Designing a minibinder for a DUF4325 domain-containing protein

The binder covers a surface where two helices of the target meet its strands, with nonpolar side chains in the middle and lysines and other polar residues around them. The target is a DUF4325 domain-containing protein from Oceanospirillaceae, and the 73-residue binder meets it with its first and third helices.

Target sequence: MKTYKMQEIFGIVCGDGTKALTFLKDCVLPSLQEKNSTVFDFEGVRVLSSSFSNALFGNLIINEGKSALTQIRFVNTSSLVQSEIKSGITLGLSKHSMKWHSEAITA

Starting binder: SDEEEEEFQAYLVYIFDQVAELAKRYQEEGKDLTKEEIDAFVYSFLAKAPELAEKYREKVDNFLNILFILFAP

Backbone model:
Amino acid sequence: MKTYKMQEIFGIVCGDGTKALTFLKDCVLPSLQEKNSTVFDFEGVRVLSSSFSNALFGNLIINEGKSALTQIRFVNTSSLVQSEIKSGITLGLSKHSMKWHSEAITA
Amino acid sequence: SDEEEEEFQAYLVYIFDQVAELAKRYQEEGKDLTKEEIDAFVYSFLAKAPELAEKYREKVDNFLNILFILFAP
């Protein structure tokens, strides 16, 4: 299990999409190669920007597809944070589907 | 085993698709899909593989957390 304390990494407002992309590539994607859950702990985070959520969770789903949803967990999320997480995941699901023109969405 | 875990993950993805379809039907009917309904619906599938559902309980719990964020109002 790998837990990321998002307030400690990004601050009270998670707003920097460039930092989110770097974190995805350097930390999150390698963690998903392990058999353990990856946990995003939002204690102390008030809000995510749409650019942050799209960069992190949107691209996570674009790269890994729906199967990533079985390997991640969100804890200590406010309703505002949950709404942005949902938005980013939903965008990623729609874009992943478009990349598989002749093939069904893979697990 | 790694093969068993991959098969169970594929089953969860199948269940995800069924929940998404259920949510679409609820939306078309103007109904709210509650966390309790999602939980019961998921476990109706997991009841077909109860030993695997217990063995991979952490994955099931994580999976439900995501479904609640995505599909519960």

Every structure and every effect on binding described here comes from computation, not experiment. All edits are to the binder, and each trial is compared with the baseline, the best design up to that point.

Trial 1. Binder I66, in helix 3, rests against target L69, I72 and F74. Does I66V leave the predicted affinity intact? Prediction: affinity actually increases, and I66V enters the baseline. Valine reaches the same three residues with one carbon fewer, and binder N62 now touches target I72. The smaller branched side chain may fit this nonpolar patch more comfortably.

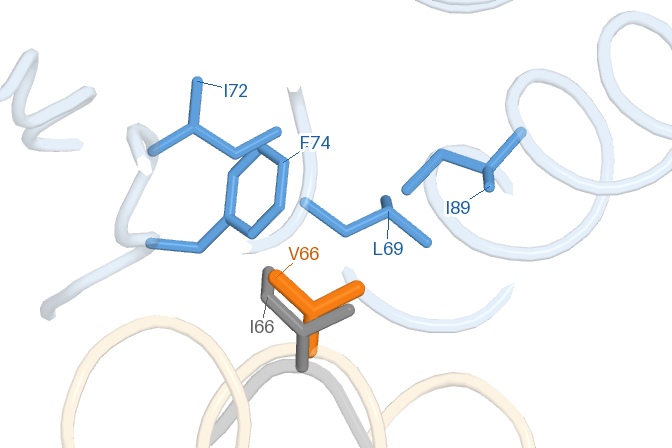
I66V beside target L69, I72, F74 and I89, with the old side chain gray, the new one orange and target residues blue. The close-ups each come from a single predicted structure, whose polar contacts are dashed; a bond that most other predictions lack is treated as absent in the text.

Trial 2. Binder F63, in helix 3, only grazes target L69 and T70. Is F63L predicted to strengthen or weaken binding? Prediction: it strengthens binding greatly and is kept. Leucine just brushes target L69, while binder E58 gains contact with target S37 and binder V66 loses target I72. These shifts hardly explain so large a gain; perhaps removing the ring lets helix 3 settle better.

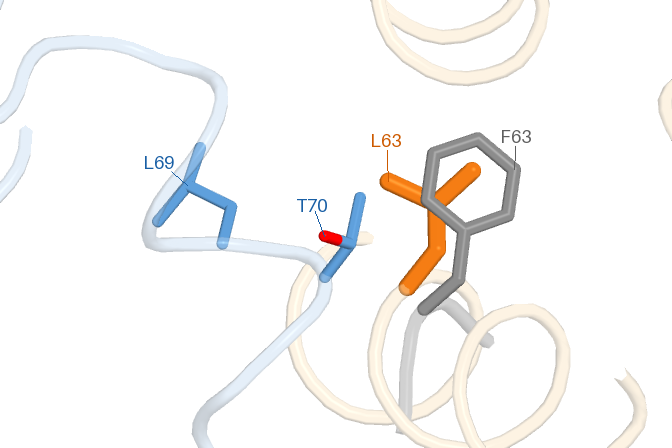
F63L with target L69 and T70.

Trial 3. In helix 1, binder F16 lies against target K66, L69 and L93; binder E6 and L64 have no lasting target contact. Does E6D+F16Y+L64I compromise predicted recognition? Prediction: no, recognition is essentially unaffected, and the baseline stays. Binder D6 forms a salt bridge with target K35, but Y16 loses target L93 and binder Q9 loses its hydrogen bond to target T70. Gains and losses may cancel.

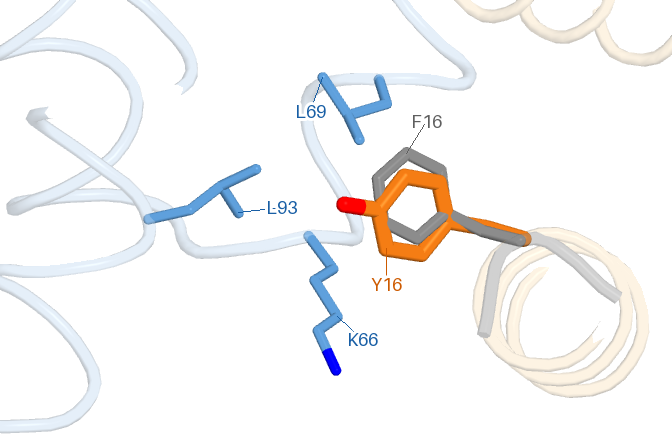
F16Y with target K66, L69 and L93.

Trial 4. Binder D17, in helix 1, forms a salt bridge with target K66. Is the design expected to bind worse than the baseline after D17E? Prediction: no, it binds about the same, and the edit is dropped. Glutamate keeps the bridge and also leans on the lysine, so either acid seems to serve.

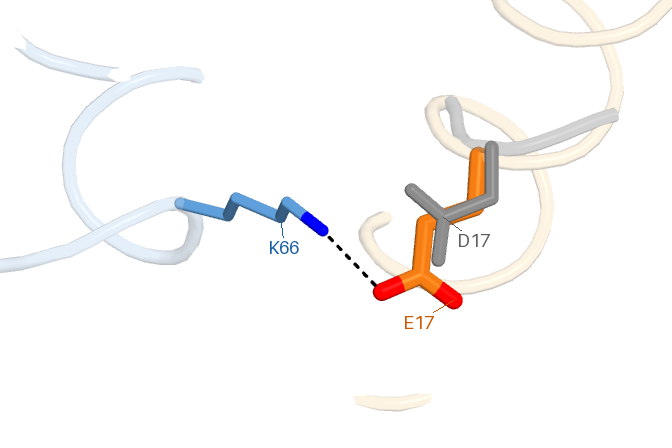
D17E with target K66.

Trial 5. Binder V13, in helix 1, touches target K66 and S67, F16 covers target K66, L69 and L93, and Q27 makes no steady contact. Does V13I+F16Y+Q27K leave the modelled affinity intact? Prediction: yes, it is about level, so the baseline holds. I13 keeps both partners, while Y16 again gives up target L93. Position 13 apparently has room for one more carbon.

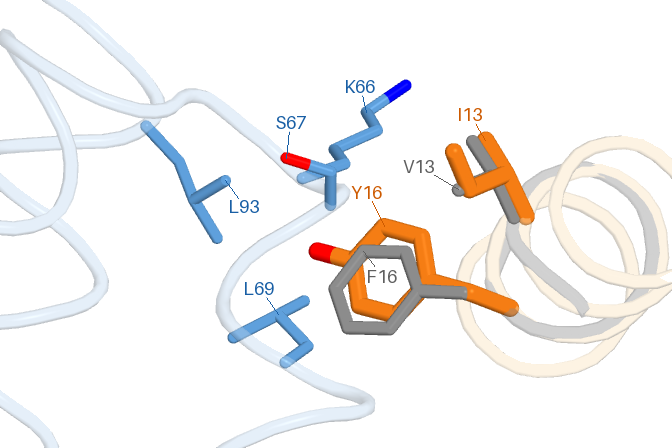
F16Y and V13I with target K66, S67, L69 and L93.

Trial 6. Binder Q9, in helix 1, hydrogen-bonds to target T70 and the backbone of S67. Binder V66 sits on target L69 and F74, and K24 has no regular partner. Is Q9A+K24Q+V66L predicted to strengthen or weaken binding? Prediction: it weakens binding and is discarded. Alanine cannot make those hydrogen bonds, and L66 loses target F74. Either loss could be responsible.

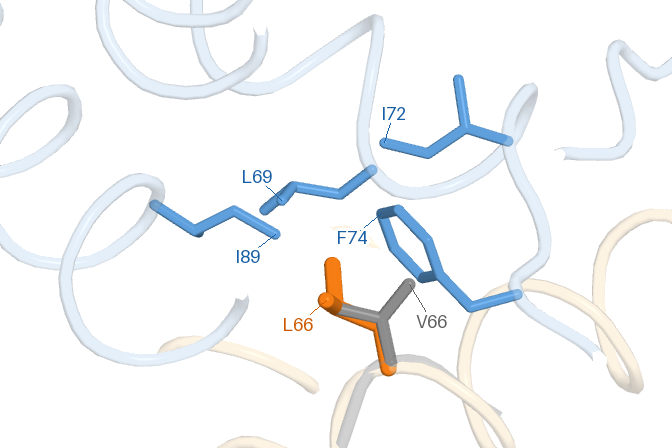
V66L with target L69, I72, F74 and I89.

Trial 7. Binder Q9 bonds to target S67 and T70, F16 covers target K66, L69 and L93, and V66 meets target L69 and F74. Does Q9H+F16I+V66F compromise predicted recognition? Prediction: yes, severely, and the baseline stays. H9 keeps the bond to target T70 but not to S67, I16 loses target L93, and F66 trades target F74 for I89. A ring may be too bulky at 66, though no edit is isolated.

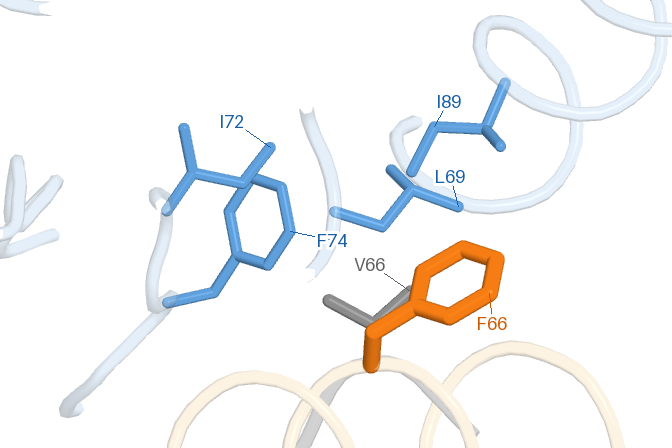
V66F with target L69, I72, F74 and I89.

Trial 8. In helix 3, binder E58 touches target M1 and hydrogen-bonds to S37; N62 bonds to target S37, R73 and the T70 backbone; and L70 rests on target K86 and I89. Is the design expected to bind worse after E58D+N62Q+L70M? Prediction: yes, far worse, so none is kept. D58 loses target M1 and S37. Q62 retains target S37 but exchanges its other bonds for one to the target Q71 backbone. M70 preserves leucine's contacts, so the likelier cause is a polar network sensitive to side-chain length.

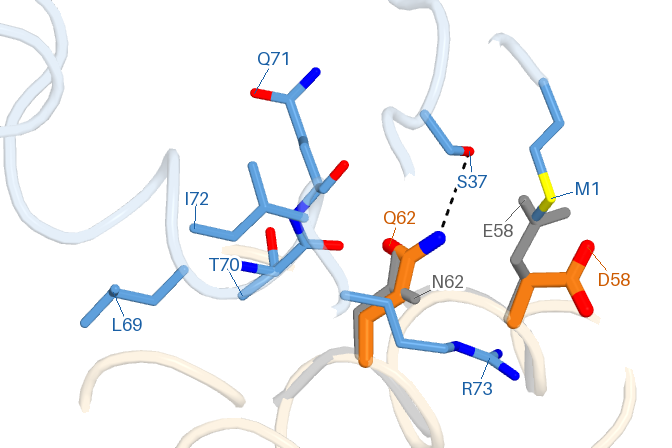
N62Q and E58D with target M1, S37, T70, Q71 and R73.

Trial 9. Binder A20, in helix 1, has no steady contact with the target. Does A20E leave the predicted affinity intact? Prediction: yes, with no real gain, and the baseline stands. E20 forms a salt bridge with target K66. That lysine already pairs with binder D17, which may be why a second acid adds little.

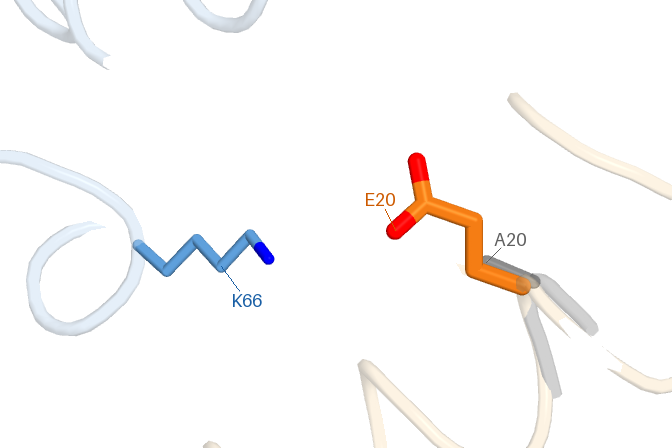
A20E with target K66.

Trial 10. Binder E5, in helix 1, grazes target K35, E6 has no settled partner, and K59, in helix 3, brushes target T70 and Q71. Is E5F+E6D+K59M predicted to strengthen or weaken binding? Prediction: it strengthens binding, and all three edits join the baseline. F5 lies against target K35, D6 takes over the salt bridge to it from binder D2, and M59 settles on target T70. Binder Q9 also gains a hydrogen bond to target Q71. Added nonpolar contact plausibly helps, but the credit cannot be divided.

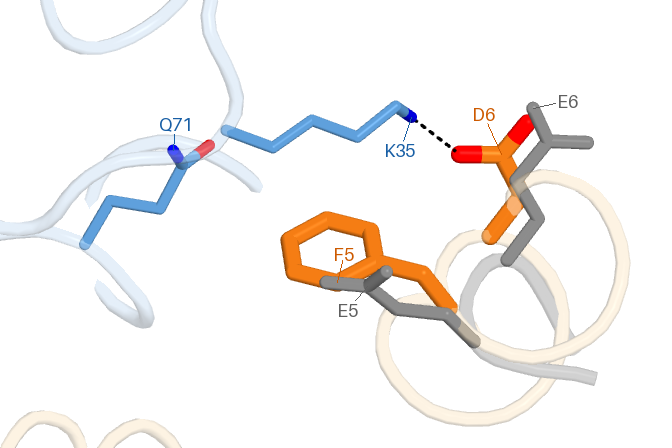
E5F and E6D with target K35 and Q71.

Trial 11. Binder V13 sits against target K66 and S67. Does V13H compromise predicted recognition? Prediction: yes, recognition suffers, and valine stays. Histidine keeps both contacts and adds a hydrogen bond to the target S67 backbone, but binder Q9 loses its bond to target Q71. A polar ring may fit poorly where valine and isoleucine are accommodated.

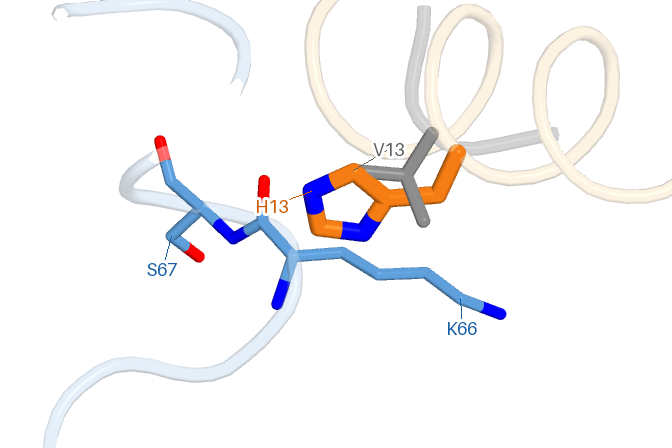
V13H with target K66 and S67.

Trial 12. Binder D2, at the start of helix 1, leans on target K35. Is the design expected to bind worse after D2E? Prediction: no, it binds about equally, and D2 remains. Glutamate makes the same contact, suggesting that length matters little at this edge.

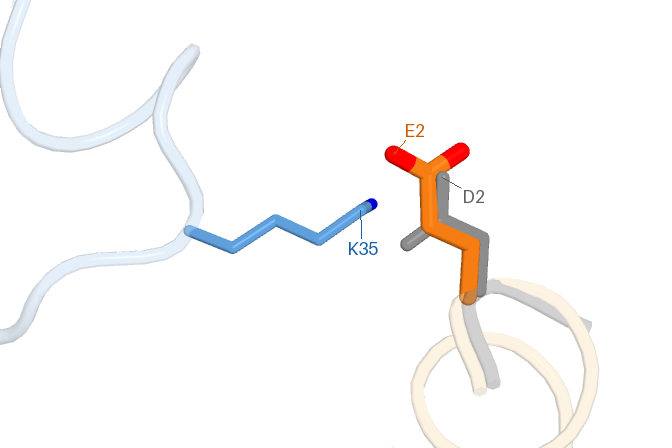
D2E with target K35.

Trial 13. Binder F16 covers target K66, L69 and L93, D17 touches and pairs with target K66, and D39, in helix 2, has no steady contact. Does F16Y+D17E+D39E leave the modelled affinity intact? Prediction: yes, it is much the same, and the baseline holds. Y16 loses target L93, while E17 keeps the salt bridge. The ring and the charge both survive, which probably suffices.

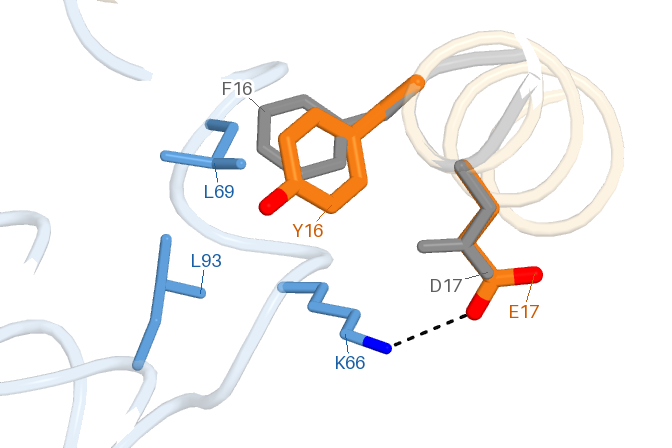
F16Y and D17E with target K66, L69 and L93.

Trial 14. Binder D2 touches target K35, and F16 meets target K66, L69 and L93. The binder's own K35, in helix 2, has no lasting target contact. Is D2E+F16Y+K35E predicted to strengthen or weaken binding? Prediction: neither, so the baseline is unchanged. E2 keeps its contact, Y16 drops target L93 and E35 gains no partner, leaving the interface largely as before.

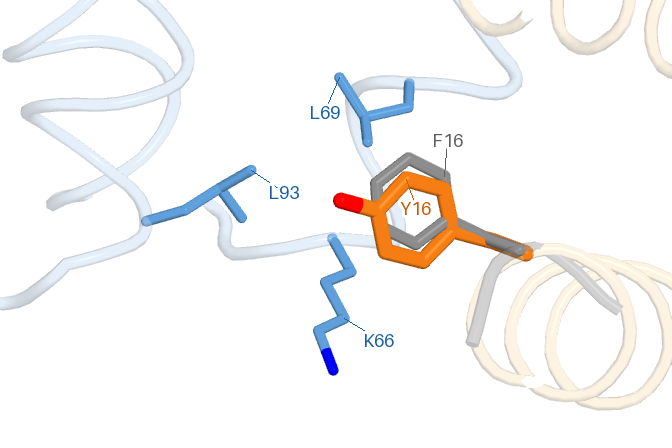
F16Y with target K66, L69 and L93.

Trial 15. Binder I15 and F68, in helices 1 and 3, make no steady target contact, whereas F16 covers target K66, L69 and L93. Does I15V+F16Y+F68I compromise predicted recognition? Prediction: no, it is about the same, and the edits are set aside. Y16 again lacks target L93. V15 and I68 remain off the interface, probably why shrinking them is tolerated.

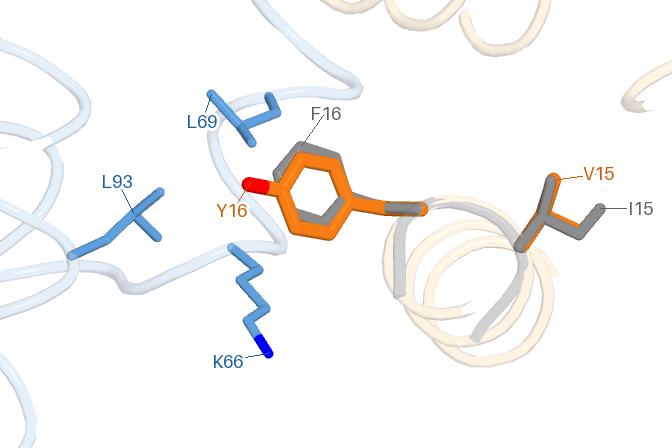
F16Y and I15V with target K66, L69 and L93.

Trial 16. Binder K35, in helix 2, has no regular partner on the target. Is the design expected to bind worse after K35E alone? Prediction: no, it binds about as well, and lysine stays. Binder N62 picks up contact with target R73, but E35 itself gains none, so its charge seems unimportant.

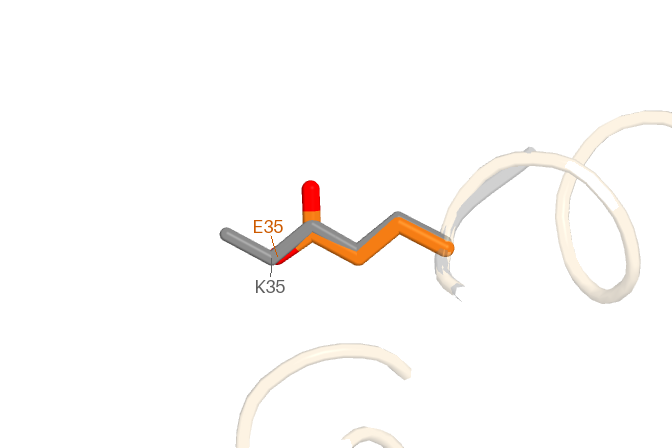
K35E, with no target residue close enough to be drawn.

Trial 17. Binder F16 rests on target K66, L69 and L93. Does F16Y alone leave the predicted affinity intact? Prediction: yes, it is intact but no better, so F16 remains. Tyrosine keeps target K66 and L69, and losing L93 appears to cost little.

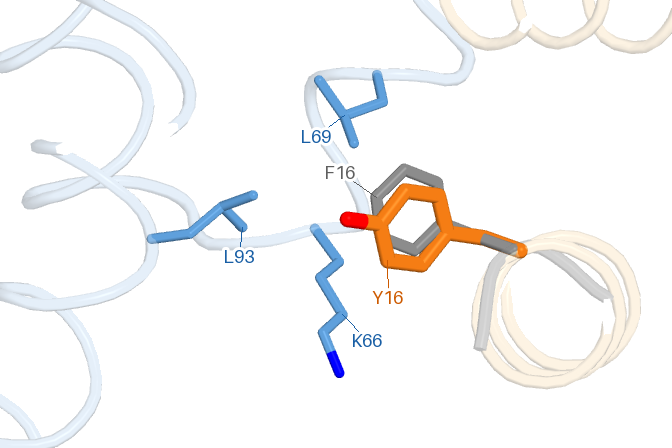
F16Y with target K66, L69 and L93.

Trial 18. Binder D2 touches target K35, F16 meets target K66, L69 and L93, and P73, at the binder's tail, has no steady contact. Is D2E+F16Y+P73N predicted to strengthen or weaken binding? Prediction: neither, and the baseline stands. E2 and Y16 behave as they do singly, and N73 finds no partner.

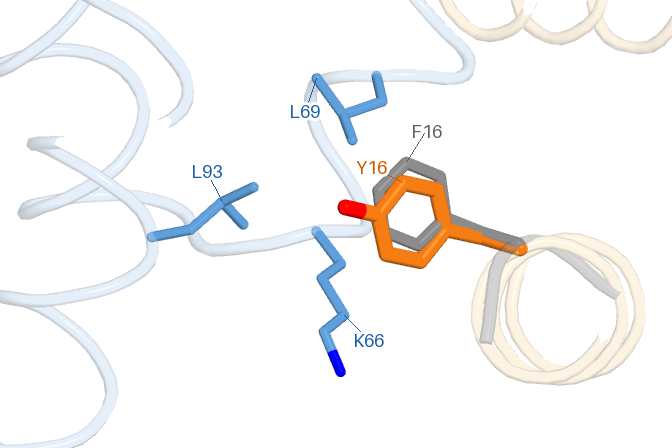
F16Y with target K66, L69 and L93.

The best design comes from trial 10 and carries E5F+E6D+K59M+F63L+I66V. It is predicted to bind far better than the starting design, with a confidently modelled interface.

Final binder: SDEEFDEFQAYLVYIFDQVAELAKRYQEEGKDLTKEEIDAFVYSFLAKAPELAEKYREMVDNLLNVLFILFAP

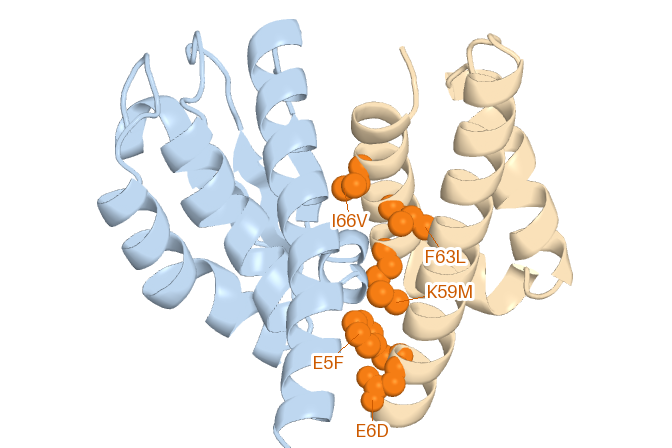
The final complex, with the target pale blue, the binder pale orange and side chains that differ from the start as orange spheres.

What does this target want from a binder? The predictions favor compact nonpolar side chains in the middle: valine at binder 66 against target L69 and F74, leucine over phenylalanine at 63, and valine or isoleucine at 13. Either phenylalanine or tyrosine suits 16, over target K66 and L69. Binder I69 and L70 extend the nonpolar contact toward target K86, though neither is tested alone.

Around this center, the predictions favor keeping binder Q9, E58 and N62, which hydrogen-bond to target S67, T70, Q71, S37 and R73, and an acid at 17 for target K66. Binder F5, D6 and M59 are favored as a set, against target K35 and T70.

They argue against histidine at 13 and, less directly because the edits come in groups, against leucine or phenylalanine at 66, replacing Q9, or changing the lengths of 58 and 62. A second acid for target K66 and the edits tried away from the interface bring no predicted gain.